A mostly nonpolar helix, with polar and charged groups nearby, poses a chemical problem: a binder must cover the greasy surface without stranding those groups away from both water and hydrogen-bond partners. Here that site belongs to a plasmid stabilization system protein from Pseudomonadota, and the binder is an 85-residue miniprotein. All structures and binding effects are model predictions, so experiments might show something different.

Target sequence: MAIALTTQITEQTLNIIQSFKAERIPLSEAEDFVSNLLEKAIVDIEANPLQYPIDQTALLLGVRLHRWLDPTGKYICLFRYLPATDEVILDIFANTKQDWLSLLYLVQISRP

Starting binder: NSDWIEFEKEISEEQLLEALAHLIRRFRKAGPTSADLREALSIFESAYDGLRAGMPKEEALRILHSKGERLQDIFNYYFMRYPIQ

Folding the sequences together gives this model.
Amino acid sequence: MAIALTTQITEQTLNIIQSFKAERIPLSEAEDFVSNLLEKAIVDIEANPLQYPIDQTALLLGVRLHRWLDPTGKYICLFRYLPATDEVILDIFANTKQDWLSLLYLVQISRP
Amino acid sequence: NSDWIEFEKEISEEQLLEALAHLIRRFRKAGPTSADLREALSIFESAYDGLRAGMPKEEALRILHSKGERLQDIFNYYFMRYPIQ
């Protein structure tokens, strides 16, 4: 099994999802939702990261990110698999309707 | 180990222009009503116009990288809070 890691960007994207949920449901329920979403992604991705397809939109930007889709089909995780160390970096979480594409463009041009 | 999203190769000038054009359209569509949003839009427009006028790609990237944290903070605050309607 691979080992999943998160980054500061991962945490920021999860916090955004949580904040959006907390506008409509109690904060503790929003926190549980995000915790369960993260746990489900970790369990699924660590078991077999290579079963998940490369996102073709991100690939056109020059970023090879696998796409995990949660059971509801409303949330994605874009992640990298590092075969040399058998590690997975969970780069972003997003609702499919969030503007994650613009975020990828911005990261591409604004970070080395 | 890297905390950054890995790109397969160095961004081409064509890809840079496309990224800037996309971001310019996104910020203009939102209506840059705050000083923060106008600041970000001005940075993207200056880089885009510079490249079109012959600015070397590496100079445009240096400018964008120097502002990168600021630009990402603005984007996250104004655009990532809500789904696209």
């Amino acid at each position: 099994m691979a080992i999943a890691l998160t980054t500061q960007i991962t945490e920021q994207t999860l916090n955004i999802i949580q904040s959006f949920k907390a506008e409509r449901i109690p904060l503790s329920e929003a926190e549980d939702f995000v915790s369960n979403l993260l746990e489900k992604a970790i369990v699924d991705i660590e078991a077999n990261p290579l079963q998940y397809p490369i996102d073709q939109t991100a690939l056109l930007l020059g970023v090879r990110l696998h796409r995990w889709l949660d059971p509801t089909g409303k949330y994605i995780c874009l992640f990298r698999y590092l075969p040399a160390t058998d590690e997975v970096i969970l780069d972003i979480f997003a609702n499919t309707k969030q503007d994650w594409l613009s975020l990828l463009y911005l990261v591409q041009i604004s970070r080395p | 180990n890297s905390d950054w999203i890995e790109f397969e190769k160095e961004i081409s000038e064509e890809q840079l222009l496309e990224a800037l054009a996309h971001l310019i359209r996104r910020f203009r569509k939102a209506g840059p009503t705050s000083a923060d949003l106008r600041e970000a839009l001005s940075i993207f427009e200056s880089a885009y116009d510079g490249l079109r006028a012959g600015m070397p790609k590496e100079e445009a990237l240096r400018i964008l990288h120097s502002k990168g944290e600021r630009l990402q903070d603005i984007f996250n605050y104004y655009f990532m809070r809500y789904p696209i309607q």

The binder's three helices meet the target helix running from Trp100 to Ser110, while loops at both ends reach neighboring surfaces. Each candidate is made from, and compared with, the incumbent, the best design so far.

What does P83V do in the binder's C-terminal loop?

Result: Predicted binding is unchanged, and the incumbent stays. Valine keeps proline's contact with target Lys97 but trades Phe20 for Gln98, apparently an even exchange.

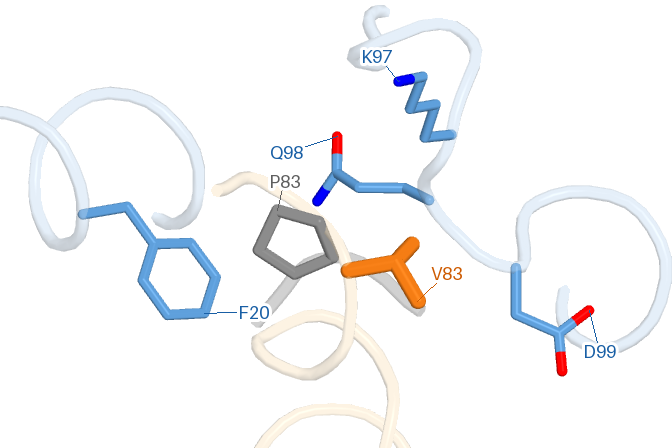
P83V, with the old side chain gray, the new one orange, and target Phe20, Lys97, Gln98 and Asp99 blue. Dashes in these pictures mark polar contacts in a single prediction; the text counts only contacts that most of the models share.

How does F7K, in the N-terminal loop, fare?

Result: Predicted binding is about the same, and the mutation is not kept. Phenylalanine lies against target Val63, Val107 and Gln108, whereas lysine finds no lasting partner. The contacts do not explain why this loss is tolerated.

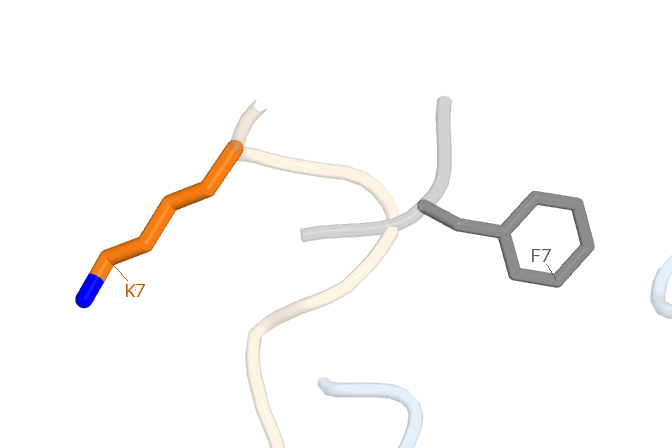
F7K, with the old binder overlaid on the new pose and no target residue near enough to draw.

What follows from combining F75Y and M80I in helix 3?

Result: The pair reduces predicted binding and is dropped. Tyr75 retains target Leu103 and Leu106 but loses Ser102. Ile80 gives up methionine's packing against target Ile16 and Leu103, along with the backbone hydrogen bond to Gln98. Either the added hydroxyl or the branched side chain may fit poorly.

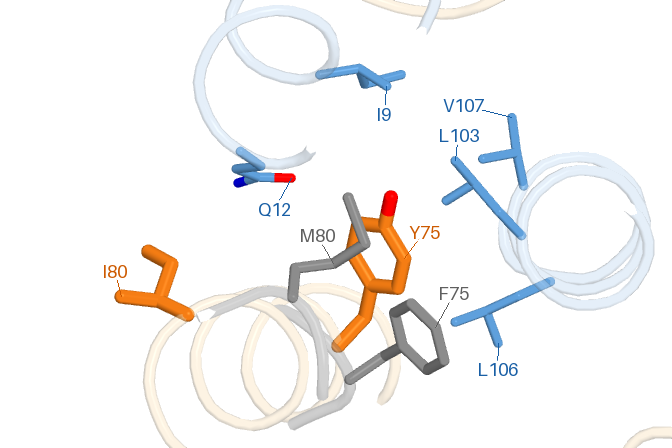
F75Y and M80I near target Gln12, Leu103 and Leu106, with the old binder overlaid on the new pose.

What about R26H in helix 1 with H65L in helix 3?

Result: Predicted binding is reduced, so neither is kept. The salt bridge from binder position 26 to target Asp99 becomes a hydrogen bond. Leu65 still touches target Ser110 and Arg111, but cannot replace histidine's hydrogen bond to the Ile109 backbone. Either polar loss could be responsible.

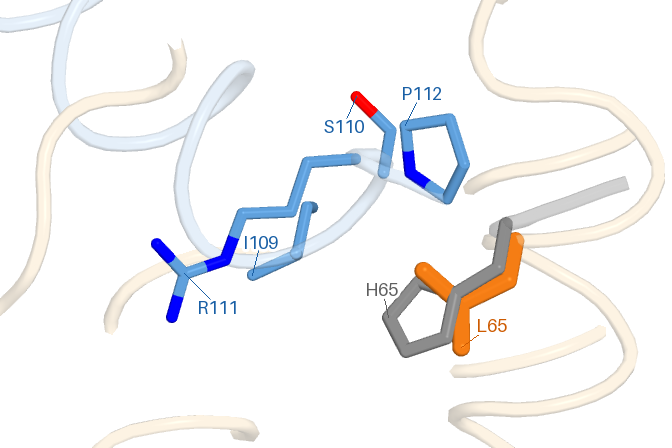
H65L beside target Ile109, Ser110, Arg111 and Pro112.

How does R26K fare alongside Q72I in helix 3?

Result: With predicted binding unchanged, the starting design remains the incumbent. Lysine preserves the salt bridge to target Asp99. Ile72 loses glutamine's hydrogen bond to target Ser110 but keeps Leu106 and adds Ile9, so nonpolar packing may compensate.

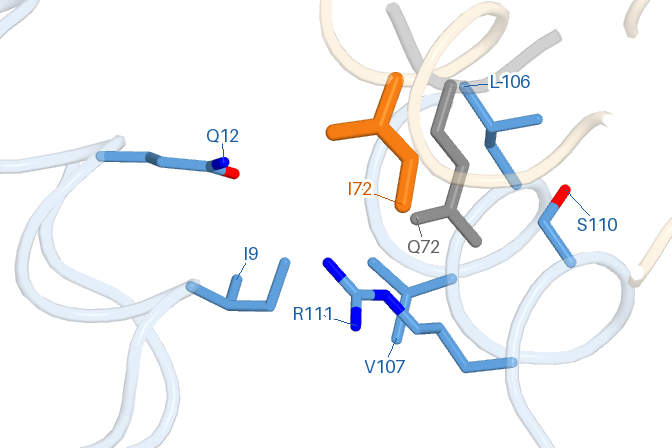
Q72I among target residues including Ile9, Leu106 and Ser110.

What happens with M80F in helix 3 and I84F in the following loop?

Result: Predicted binding is improved, and both mutations enter the incumbent. Phe80 keeps methionine's contacts and also reaches target Thr13, Asp99 and Trp100. Phe84 rests against target Phe20 and Lys97, where isoleucine touched Gln98 and Asp99 and made a backbone hydrogen bond to Lys97. Broader aromatic coverage may help, but this candidate cannot separate the two rings.

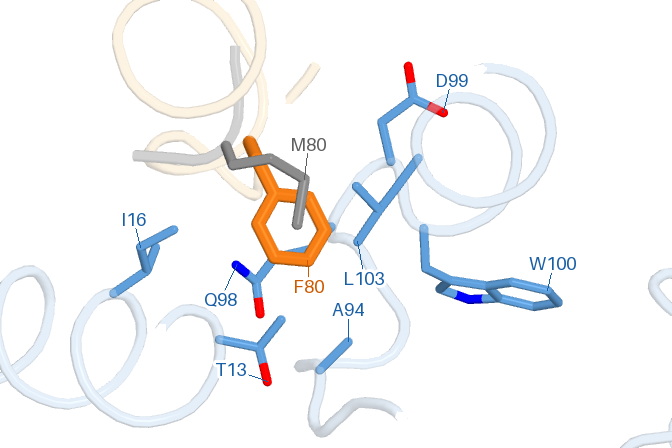
M80F with target residues including Thr13, Ile16, Trp100 and Leu103.

What is the effect of L20Y in helix 1?

Result: Predicted binding is greatly reduced, and leucine stays. It packs against target Ile109, while tyrosine holds no stable contact. The larger, more polar ring probably does not fit this space.

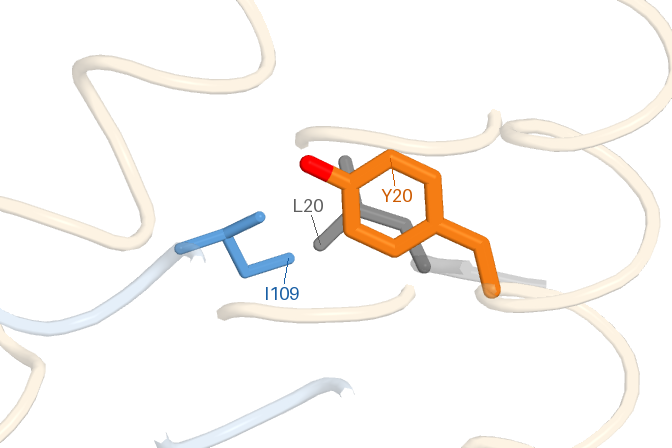
L20Y next to target Ile109.

How does F79I in helix 3 compare?

Result: This candidate greatly improves predicted binding and becomes the incumbent. Neither side chain consistently touches the target. Elsewhere, binder Glu6 gains a salt bridge to target Arg80, and binder Phe75 loses contact with target Asp99. An indirect effect on the binder's shape is possible, but the contacts do not establish a cause.

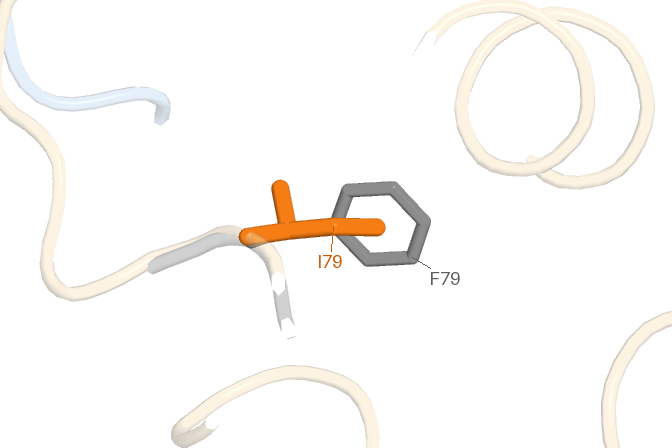
F79I, with no target residue close enough to show.

What comes of L23K in helix 1 with H65R and L71P in helix 3?

Result: Predicted binding is sharply reduced, and all are discarded. The candidate cannot be placed reliably on the target, so its contacts are unknown. Previously, binder Leu23 touched target Ser102, Tyr105, Leu106 and Ile109, His65 hydrogen-bonded to the target backbone, and Leu71 grazed target Leu106. A buried charge, lost hydrogen bonds or a helix-breaking proline could each contribute.

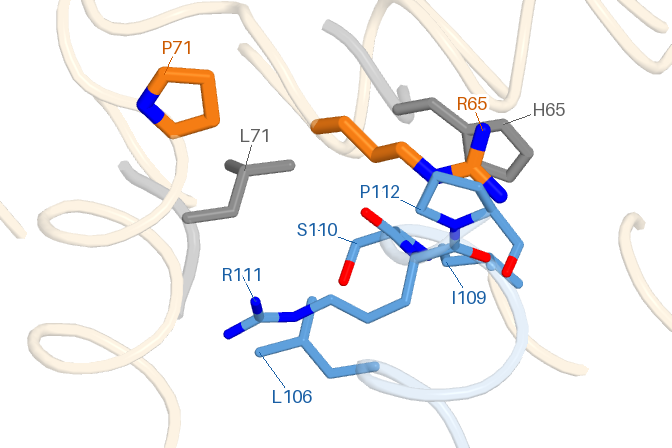
H65R and L71P, overlaid on the earlier design's pose, near target Leu106 and Ile109 through Pro112.

What does N76L do in helix 3?

Result: It leaves predicted binding unchanged and is not adopted. Leucine adds target Gln12 and Leu103 to asparagine's contact with Ile16, while binder Glu6 loses its salt bridge. Extra packing need not bring a net gain.

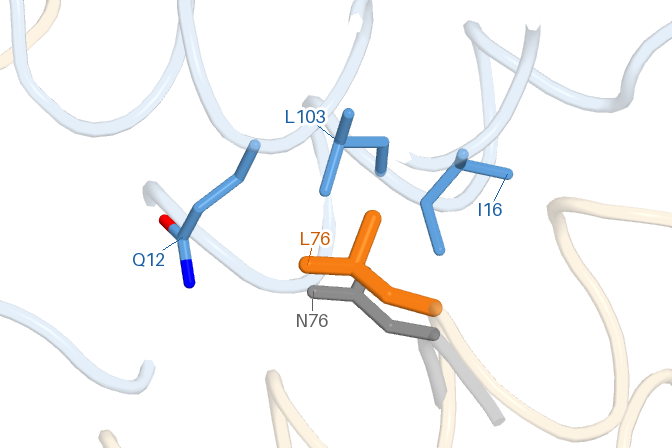
N76L with target Gln12, Ile16 and Leu103.

How do the loop mutations E6D and Q85Y fare with F75H?

Result: Predicted binding is greatly reduced, and the incumbent stands. The shorter Asp6 loses the salt bridge to target Arg80, and Tyr85 loses glutamine's faint contact with target Lys97. His75 touches target Ser102, Leu103 and Leu106 just as phenylalanine does. Its polar ring may suit the leucines less well, though no mutation is isolated here.

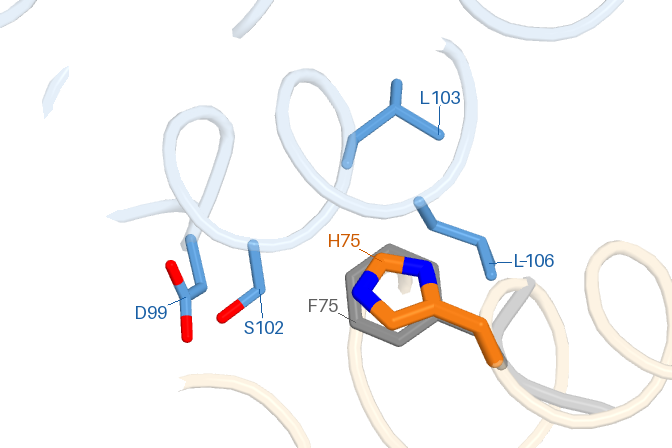
F75H beside target Asp99, Ser102, Leu103 and Leu106.

What if E10P, in the N-terminal loop, joins Q72I and N76L?

Result: Predicted binding is improved, and all three are carried forward. Binder position 10 has no stable target contact before or after. Ile72 settles against target Leu106, Ser110 and Arg111, where glutamine only skimmed the surface, and Leu76 again adds target Gln12 and Leu103. Binder Asp73 gains a hydrogen bond to target Gln12, while the Glu6 salt bridge disappears. Since N76L alone and Q72I with R26K made no difference, the gain may need the combined packing, a loop stiffened by proline, or both.

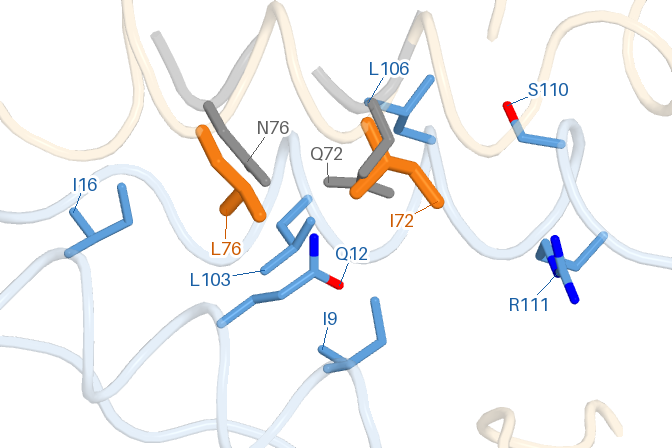
Q72I and N76L with target residues including Gln12, Ile16, Leu103, Leu106 and Ser110.

What happens when F80M accompanies the loop mutations E8D and Y82R?

Result: Together they reduce predicted binding and are set aside. Asp8 preserves the backbone hydrogen bond to target Gly62. Met80 covers less of the target than phenylalanine, and Arg82 loses tyrosine's contact with target Phe20. Binder Phe84 also loses a backbone hydrogen bond to target Lys97 that is present in the incumbent, suggesting a loosened C-terminal region.

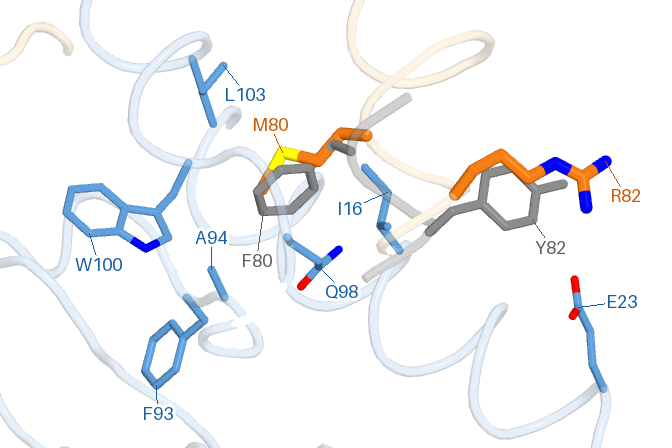
F80M and Y82R near target Ile16, Glu23, Gln98, Trp100 and Leu103.

How does I72L in helix 3 compare?

Result: Predicted binding holds level, and isoleucine stays. Leucine keeps target Leu106 but loses Ser110 and Arg111, which suggests that those contacts are dispensable at this position.

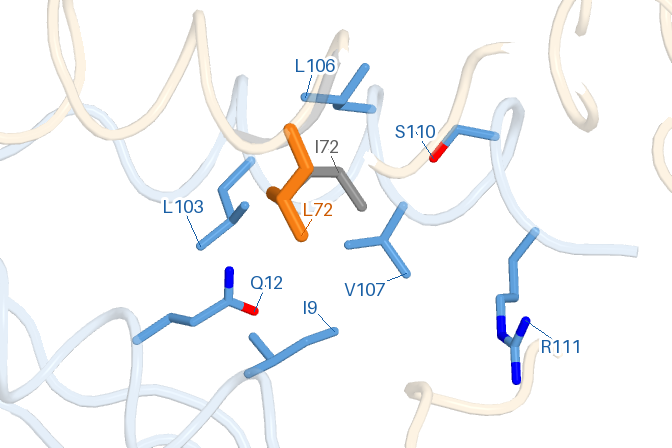
I72L with target residues including Leu106, Ser110 and Arg111.

What does E18F do in helix 1?

Result: Predicted binding is unchanged, so glutamate remains. Phenylalanine packs against target Tyr105, which glutamate only brushes, but the added contact brings no evident advantage.

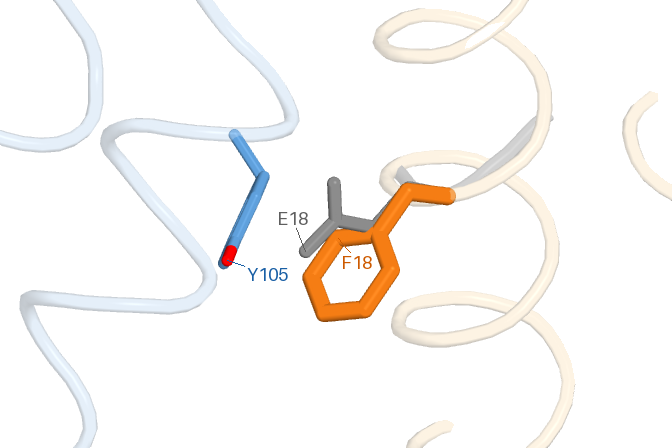
E18F beside target Tyr105.

What is the effect of F75R in helix 3?

Result: The mutation greatly reduces predicted binding and is rejected. Phenylalanine sits against target Asp99, Ser102, Leu103 and Leu106, and arginine holds none of them. A charged group is probably costly against the leucines, even with an aspartate nearby.

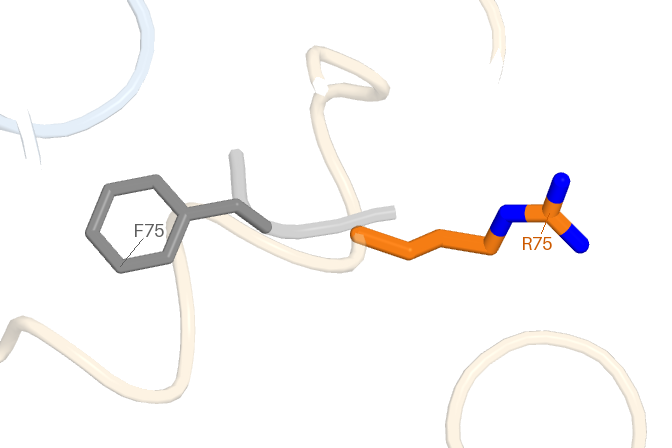
F75R, with the old binder overlaid on the new pose and no target residue within drawing range.

How does A19G in helix 1 fare with F80M?

Result: Predicted binding is about the same, and neither is adopted. Without alanine's methyl group, Gly19 scarcely reaches target Tyr105. Met80 covers less than phenylalanine but retains target Gln98, Trp100 and Leu103, which may be enough.

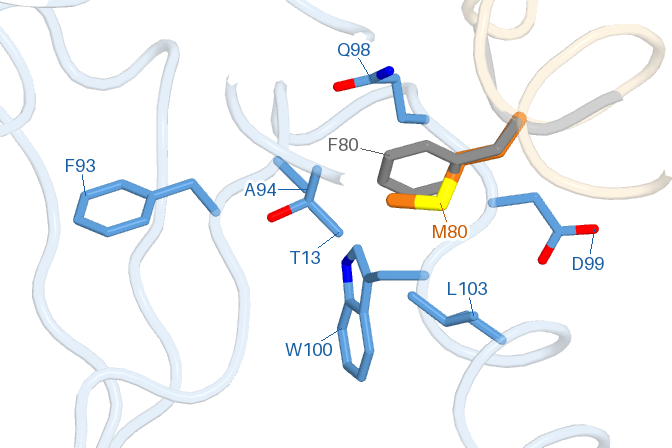
F80M with target residues including Gln98, Trp100 and Leu103.

What follows from R81Y in helix 3?

Result: The incumbent stays, as predicted binding is unchanged. Arginine hydrogen-bonds to target Ser19 and forms a salt bridge with Glu23. Tyrosine hydrogen-bonds to Glu23 and the Ser19 backbone and adds packing that includes Ile16 and Phe20, apparently a comparable arrangement.

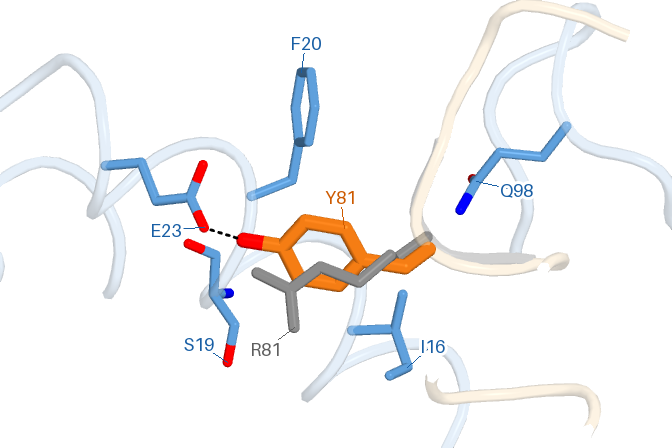
R81Y near target Ile16, Ser19, Phe20 and Glu23.

What does F80M do by itself?

Result: Predicted binding is unchanged, and phenylalanine is retained. Methionine loses target Thr13, Ile16, Ala94 and Asp99 but keeps Trp100, Leu103 and the backbone hydrogen bond to Gln98. The reduction seen with E8D and Y82R therefore probably involves at least one of those mutations. Likewise, the earlier aromatic gain may owe something to I84F, although the surrounding design has since changed.

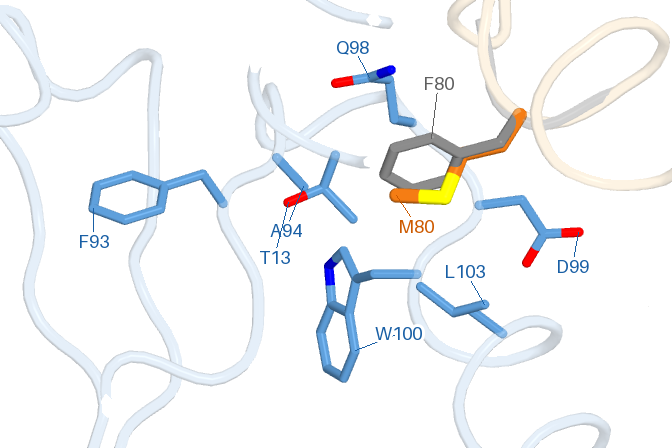
F80M among target residues including Thr13, Ala94, Trp100 and Leu103.

The best design overall carries E10P, Q72I, N76L, F79I, M80F and I84F. Its predicted binding is greatly improved over the start, and its interface is modelled with confidence.

Final binder: NSDWIEFEKPISEEQLLEALAHLIRRFRKAGPTSADLREALSIFESAYDGLRAGMPKEEALRILHSKGERLIDIFLYYIFRYPFQ

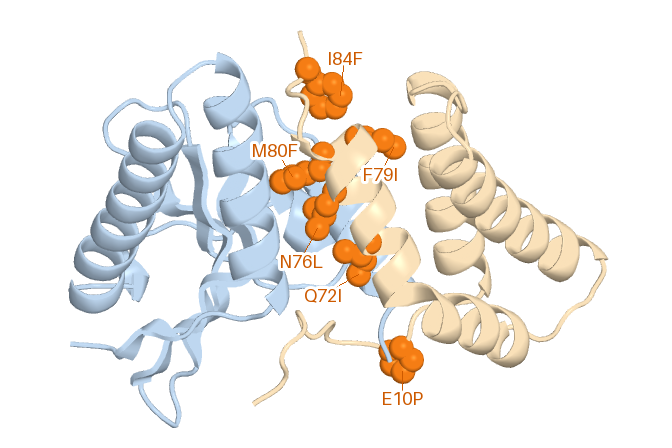
The final complex, with the target pale blue, the binder pale orange and the side chains that differ from the start as orange spheres.

The predictions favor a well-fitted nonpolar face against target Leu103, Tyr105, Leu106 and Ile109. On the binder, the clearest preferences are leucine over tyrosine at 20 and phenylalanine over arginine at 75, with Leu23 also lying against this patch. Aliphatic residues at 72 and 76 extend the face and are favored in combination with Pro10. Position 80 accepts phenylalanine or methionine against target Trp100 and Leu103, and the best design places binder Tyr82 and Phe84 in the adjoining loop. Isoleucine is strongly favored over phenylalanine at 79, despite making no lasting target contact.

Around this core, the favored designs keep a positive residue at binder position 26 for target Asp99, and His65 for hydrogen bonding to the target backbone, though neither is tested alone. Binder positions 7, 18, 81 and 83 tolerate the substitutions tried. The predictions argue against placing charged or more polar groups on the central nonpolar face, crowding position 20 and, less certainly, putting proline inside helix 3.